# A nanobody against a SleB cell wall hydrolase domain

The target, from a Eubacteriales protein containing a cell wall hydrolase SleB domain: MSESDIRLLARLITAEARGQPYAGQVAVGAVVMNRMRSKSFPDSVRAVIYQPGQFEPVANGHINTEPTETALKAARAAAAGEDPTGGALYFFNPAKTSNAFLWRRPHKVTIGDHRFTS

The starting nanobody: QVQLQESGGGLVQAGSSLRLACAATGSISSFNFVGWYRQAPGKQRGMVAIIFRSGRLLYADSVKGRFTISRDNAKNTVYLQMNSLKPEDTATYYCHAYRQRRSRSEGPDKNYWGQGTQVTVSS

Predicted structure:
């Protein structure tokens, strides 16, 4: 992964997981990395992050916010293969979403306020 | 086929210590991580502590400073030392090992779970 890709991943983590524990920030990064390895998703960090309808921060422009130092560390850990979710492909905050597709997915682990699913 | 066997659970009073062990068949150094997860009645399974192949450690905030994960590659065993136990630590504790696929064309990721060991902490 390029340094540009790592910074983009860190911006996504910042927008999606600010205030979550470090393990949760690594987990968000790991979902993107897991998608790249799945035939059901695009095979680059940029294509996964900008896939239409997948990440609210892309739609609302928060993806353009400078990343936190914690999110940069989490992005580098995820890029190096650290994945505390065991291969999760989705995550959501149950307090912030009613999306039936996300709620139906098999639960893998909860970290902070996020449910990580297959 | 990998199998994981937990041991060391039990009923203890608040403030006590326990050590959990997870014995694996085969080499634990081949996994991306081995870790401990827990589930209490009516709650979802959550991460407790993970040791990655690199030796890096990850803890849930609620156990930081009280629990220590370690491994012994020669014995194919991962340990969770649990100190200063609280009633909130009451749960079934599961050992979990994860092996990530190497390419899109490989079979799926491998996730292995033990049967669980009960830890009950009375006030």
């Amino acid at each position: 992964m390029s340094e540009s890709d790592i910074r983009l991943l860190a911006r996504l983590i910042t927008a999606e997981a600010r205030g979550q524990p470090y393990a949760g920030q690594v987990a968000v990064g790991a979902v993107v990395m897991n998608r790249m390895r799945s035939k059901s998703f695009p095979d680059s960090v940029r294509a996964v992050i900008y896939q239409p309808g997948q990440f609210e921060p892309v739609a609302n422009g928060h993806i353009n916010t400078e990343p936190t130092e914690t999110a940069l560390k989490a992005a580098r850990a995820a890029a190096a293969g650290e994945d505390p979710t065991g291969g999760a492909l989705y995550f959501f905050n149950p307090a912030k979403t009613s999306n039936a597709f996300l709620w139906r997915r098999p639960h893998k682990v909860t970290i902070g306020d996020h449910r990580f699913t297959s | 086929q990998v199998q994981l066997q937990e041991s060391g659970g039990g009923l203890v009073q608040a403030g006590s210590s326990l050590r959990l062990a997870c014995a694996a068949t085969g080499s634990i150094s081949s996994f991306n991580f081995v870790g401990w997860y827990r589930q209490a009645p009516g709650k979802q399974r959550g991460m407790v502590a993970i040791i990655f192949r690199s030796g890096r450690l990850l803890y849930a905030d609620s156990v930081k400073g009280r629990f220590t994960i370690s491994r012994d590659n020669a014995k194919n065993t991962v340990y969770l030392q649990m100190n200063s136990l609280k009633p909130e630590d009451t749960a079934t504790y599961y050992c979990h090992a994860y092996r990530q696929r190497r390419s899109r064309s490989e079979g799926p990721d491998k996730n292995y779970w033990g049967q669980g060991t009960q830890v009950t902490v009375s006030s």

The site centers on the target loop G81 to G87, with helix residues Y22, A23 and R37 and the strand K108 to I111. Both chains are numbered sequentially, without an antibody numbering scheme. All structures and outcomes here come from computation, and none from experiment. Each round modifies the current lead, initially the starting nanobody, and is compared with it.

## Around the central loop

Round 1: What follows from F to L at position 31, where the CDR1 phenylalanine makes no lasting target contact?

Prediction: The substitution is computed to be favorable and joins the current lead. Leucine also stays off the target, and binder F33 loses its packing against target D83. The contacts do not explain the gain.

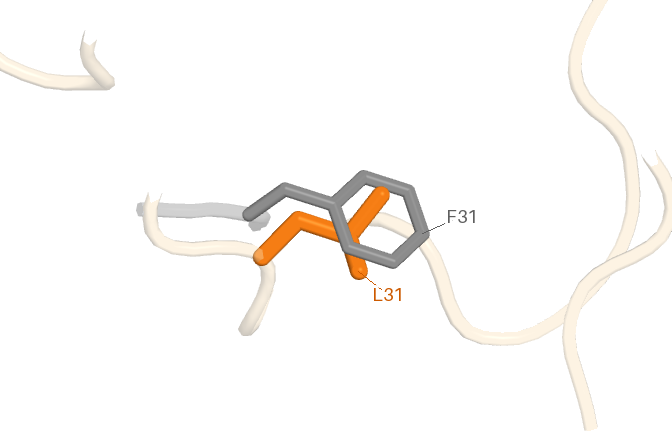
F to L at position 31, with no target residue near enough to draw; close-ups show old side chains in gray, new ones in orange and target residues in blue. These views use one predicted model apiece and draw its polar contacts as dashes; the text counts only contacts that most of the models share.

Round 2: What about F to R at position 33 with L to D at position 58? F33 grazes target D83 and G86, while L58, in CDR2, rests on target Y22, A23 and P84.

Prediction: The pair is predicted to destabilize the complex greatly, leaving no reliable pose. Putting a charge on the nonpolar patch under position 58 is a plausible cost, though either substitution could be responsible.

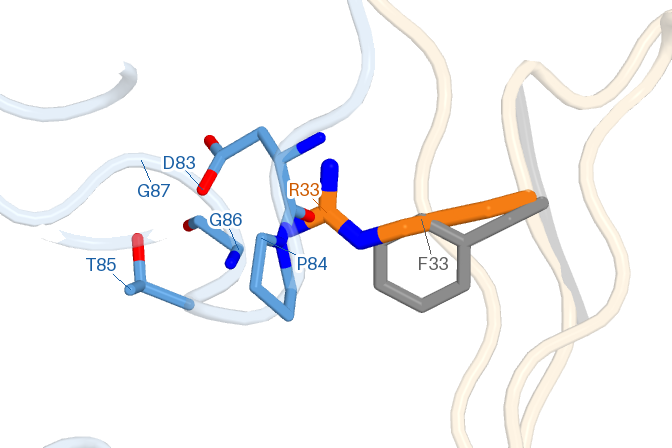
F to R at position 33, overlaid on the earlier pose, near target D83 to G87.

Round 3: How does R to S at position 53 fare with Y to Q at position 98? R53 has no lasting target contact; Y98, in CDR3, lies against target D83, G86 and G87.

Prediction: This is a better predicted binder, and both substitutions are kept. S53 stays off the target, while Q98 hydrogen-bonds to target D83. Binder F33 regains target D83, binder Y37 packs against target P84, and binder R45 bonds to the target K108 backbone. Binder R104 and N111 lose some contacts. An amide may suit the acidic loop better than a bulky ring, but its contribution is not isolated.

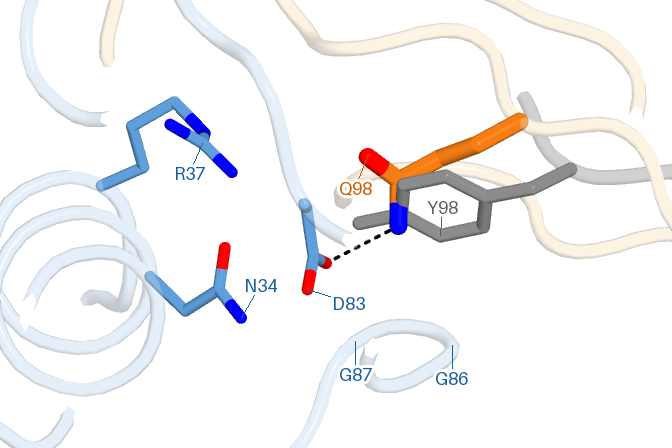
Y to Q at position 98, with target R37, D83, G86 and G87.

Round 4: What happens with F to H at position 33 and R to Y at position 56? F33 touches target D83, and R56 packs against target E82 and forms a salt bridge with it.

Prediction: The combination is computed to be strongly unfavorable, and its placement is uncertain. Tyrosine cannot supply the positive charge that pairs with E82, a likely cost, although histidine may contribute too.

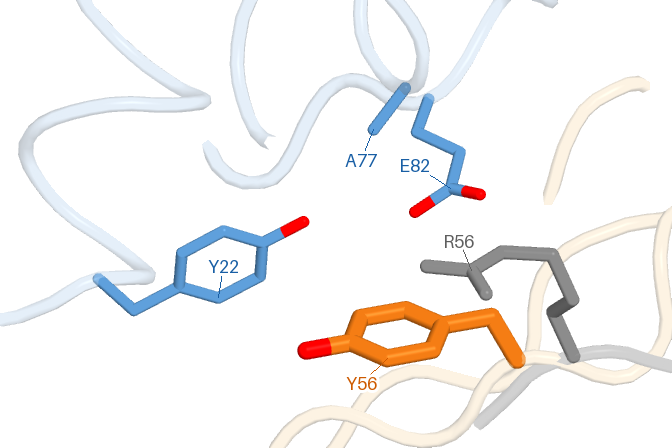
R to Y at position 56, with target Y22, A77 and E82.

## CDR2 and CDR3 against the helices and loop

Round 5: Does L to I at position 58 matter, given that leucine covers target Y22, A23 and P84?

Prediction: The variant is a much poorer predicted binder. Isoleucine retains only A23, and binder Y37 loses its packing on target P84. Isoleucine branches closer to the backbone, so this patch seems to need leucine's shape as well as its hydrophobicity.

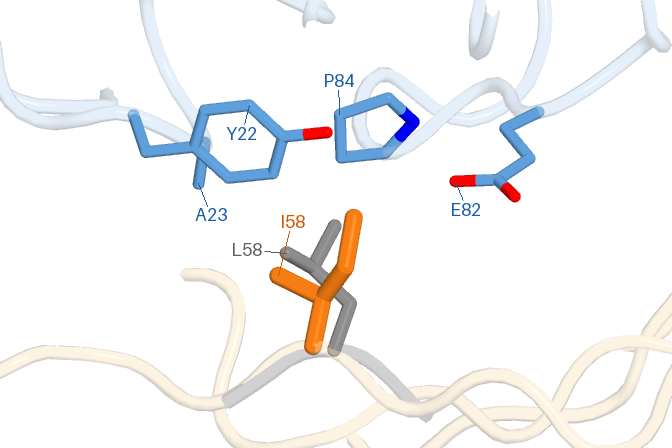
L to I at position 58, with target Y22, A23 and P84.

Round 6: What comes of D to E at position 109 plus N to H at position 111? In CDR3, D109 forms a salt bridge with target R37, and N111 brushes target G86 and G87.

Prediction: Together they are predicted to destabilize the complex severely, and no dependable pose emerges. Glutamate keeps the charge but may overreach R37, or histidine may fit the glycine loop badly; the effects cannot be separated.

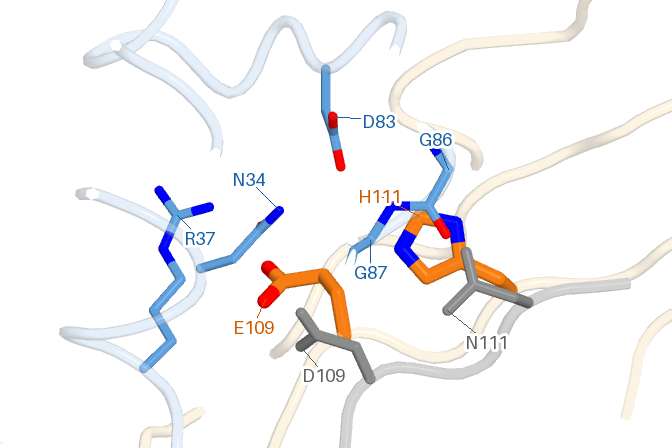
D to E at position 109 and N to H at position 111, with target R37, G86 and G87.

Round 7: And L to Y at position 58 with R to Q at position 101? L58 sits on target Y22, A23 and P84. R101 hydrogen-bonds to the target R37 backbone and packs against R37 and the like-charged K39.

Prediction: The result is a far poorer predicted binder with no trustworthy pose. Tyrosine may be too large for the leucine's patch. Glutamine removes a possible repulsion, but may also sacrifice the backbone bond.

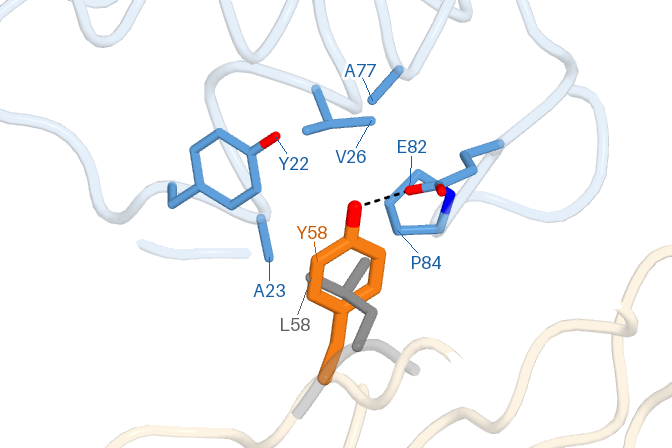
L to Y at position 58, with target Y22, A23 and P84.

Round 8: How does the complex respond to F to W at position 33 and H to Y at position 96? F33 meets target D83, and H96 lies against target G86.

Prediction: This pair is computed to be highly unfavorable, leaving the pose unresolved. Both side chains grow, so crowding against the loop is plausible, though neither can be singled out.

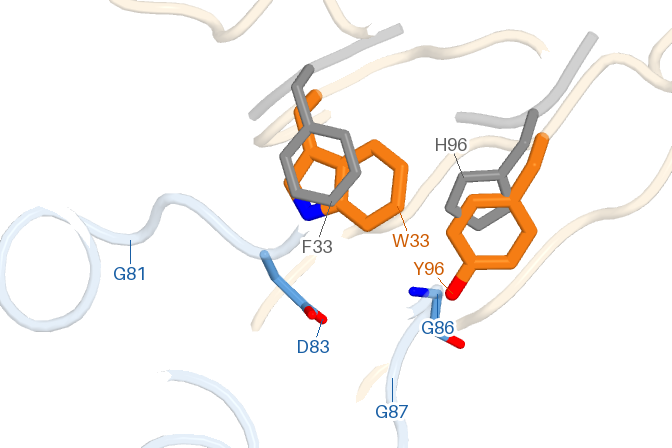
F to W at position 33 and H to Y at position 96, with target D83, G86 and G87.

Round 9: What if R to Q at position 56 accompanies L to I at position 58? R56 pairs with target E82, and L58 contacts target Y22, A23 and P84.

Prediction: A large destabilization is predicted, without a credible pose. Isoleucine was already costly alone, so this says little about glutamine, although a neutral amide cannot preserve the salt bridge.

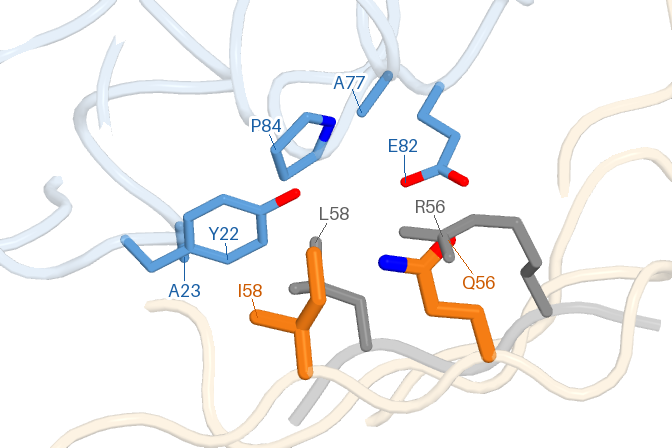
R to Q at position 56 and L to I at position 58, with target Y22, A23, E82 and P84.

Round 10: What does R to Y at position 104 do? This CDR3 arginine hydrogen-bonds to the backbone of target M36, S38, F41 and P42, bonds to K39 through its own backbone, and touches D43.

Prediction: The substitution is computed to be very unfavorable, and the binder cannot be placed reliably. Arginine's flexible, donor-rich side chain suits a cluster of backbone carbonyls, which tyrosine's lone hydroxyl probably cannot satisfy.

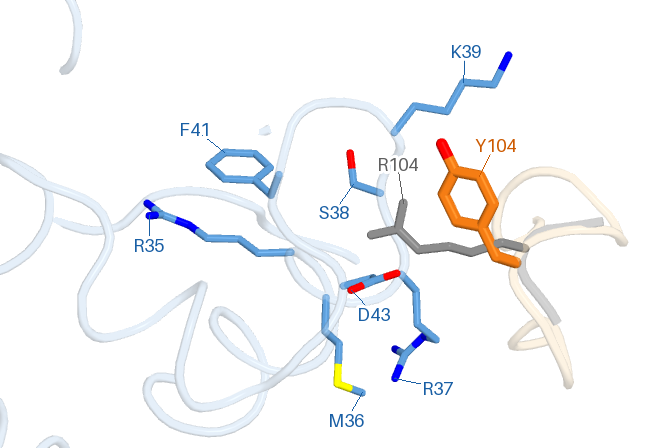
R to Y at position 104, with target M36, S38, K39, F41 and D43.

## Along the loop from G81 to G87

Round 11: What is the effect of N to S at position 111, where asparagine lightly touches target G86 and G87?

Prediction: The variant is a poorer predicted binder. Serine only skims G86. Its shorter reach may matter, though such faint contacts are a weak explanation.

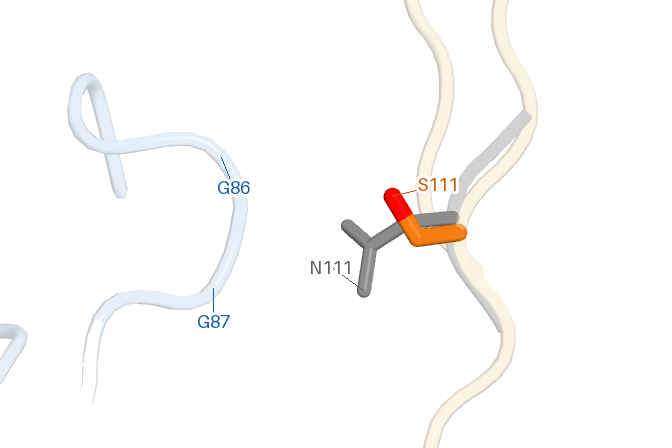
N to S at position 111, with target G86 and G87.

Round 12: What about F to S at position 33, where the ring packs against target D83?

Prediction: Serine is predicted to stabilize the complex and enters the current lead. It makes no lasting target contact, but binder Q98 now packs against D83. A small residue may leave that glutamine room to settle; the larger R, H and W appeared only in unfavorable pairs.

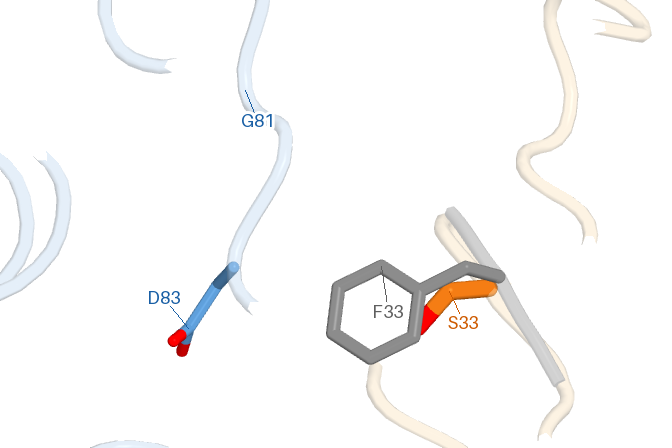
F to S at position 33, with target G81 and D83.

Round 13: How does F to D at position 52 fare, given that this CDR2 ring lies against target E82?

Prediction: Aspartate is predicted to destabilize the complex sharply, and no convincing pose remains. It removes the ring and probably brings a repelling negative charge beside E82.

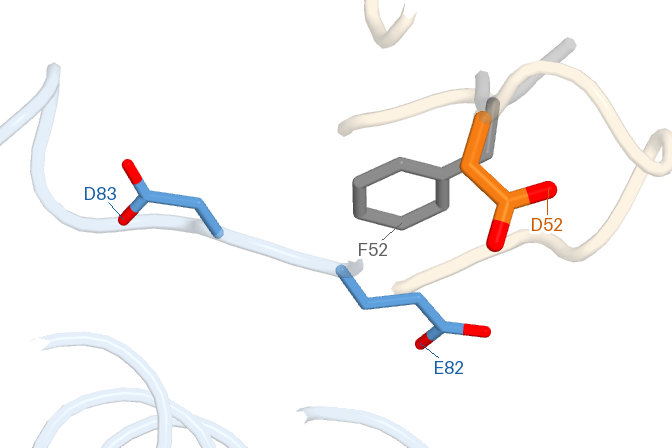
F to D at position 52, overlaid on the earlier pose, with target E82 and D83.

Round 14: What follows from F to L at position 52 with R to S at position 56? Both original residues pack against target E82, and R56 adds the salt bridge.

Prediction: This is a much poorer predicted binder, with an unsettled pose. Target E82 loses both its aromatic neighbor and its charge partner, and either loss could account for the result.

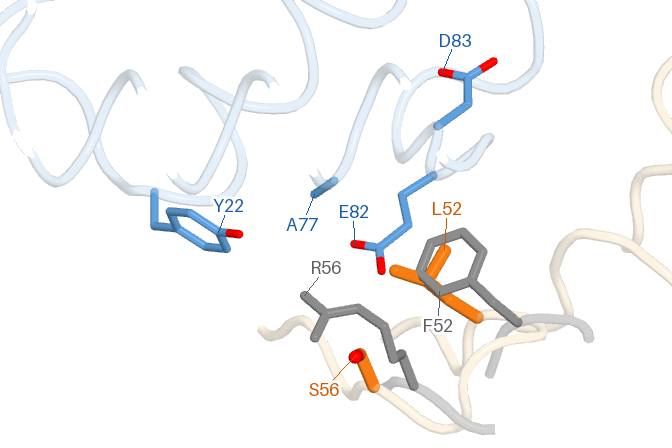
F to L at position 52 and R to S at position 56, with target E82 and D83.

Round 15: And Q to E at position 100 with N to Y at position 111? Q100 packs against target R37 and hydrogen-bonds to the target G81 backbone; N111 grazes target G86 and G87.

Prediction: The pair is computed to be strongly unfavorable. Y111 packs against both glycines, but E100 disengages. Binder Y37 loses its packing on target P84, binder H96 leaves target G86, and binder Q98 loses its bond to target D83. Glutamate cannot donate to a backbone carbonyl, and tyrosine may displace the loop; either could contribute.

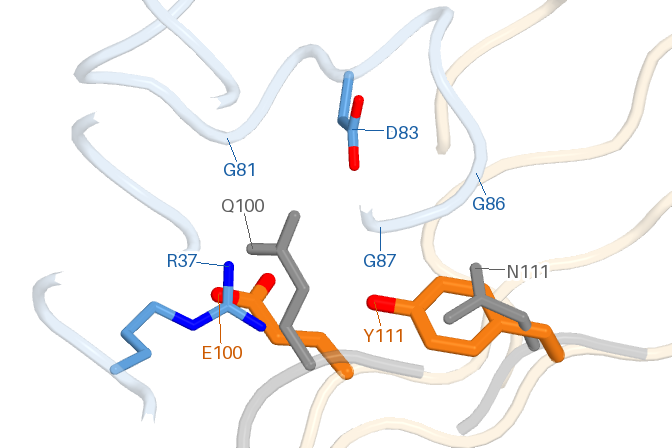
Q to E at position 100 and N to Y at position 111, with target R37, G81, G86 and G87.

Round 16: What happens with F to Y at position 52, whose ring rests on target E82?

Prediction: Predicted binding is essentially unchanged, and the current lead keeps phenylalanine. Tyrosine packs against E82 too, suggesting that the ring matters and the hydroxyl adds little.

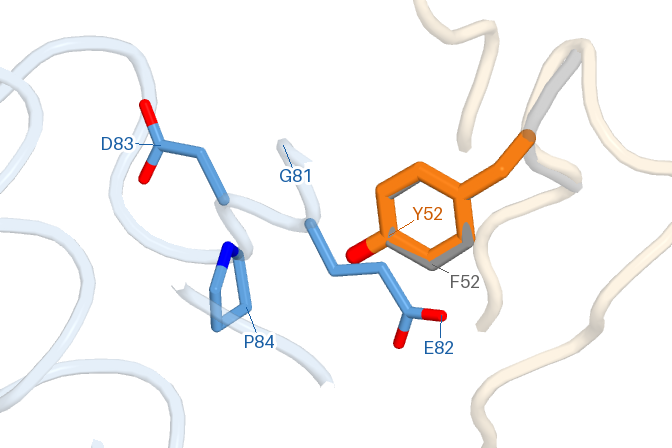
F to Y at position 52, with target G81 to P84.

## The whole interface

The best design carries F to L at position 31, F to S at position 33, R to S at position 53 and Y to Q at position 98. It is a far better predicted binder than the start, with a confidently modelled interface.

Its sequence: QVQLQESGGGLVQAGSSLRLACAATGSISSLNSVGWYRQAPGKQRGMVAIIFSSGRLLYADSVKGRFTISRDNAKNTVYLQMNSLKPEDTATYYCHAQRQRRSRSEGPDKNYWGQGTQVTVSS

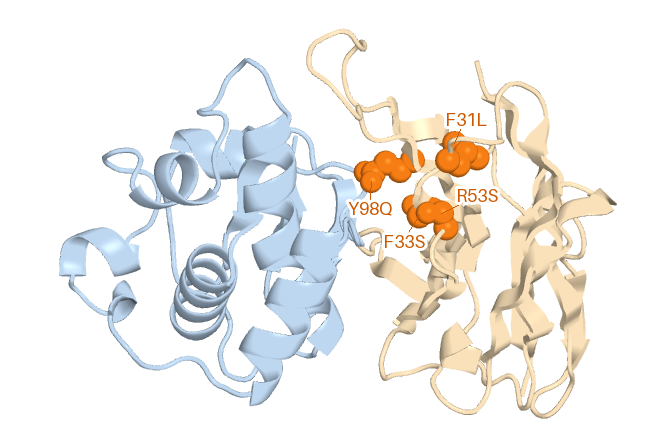
The final complex, with the target pale blue, the binder pale orange and side chains that differ from the start as orange spheres.

The predictions favor leucine at binder position 58 over target Y22, A23 and P84, and an aromatic ring at 52 against target E82. Near the target's central loop, they favor a small residue at 33 and asparagine over serine at 111. Arginine is preferred to tyrosine at 104, although it is not among the final model's steady contacts.

Changed only in pairs, and so less certain, are binder R56 at target E82, H96 at target G86, Q98 at target D83, and Q100, R101 and D109 around target R37. Binder framework residues Y37, Q44, R45 and M47, never varied, engage target P84 and H107 to I111.

The predictions argue against negative charge beside target E82, reshaping the leucine at 58 and, more tentatively, adding bulk against the central loop or removing its hydrogen-bond donors on the binder.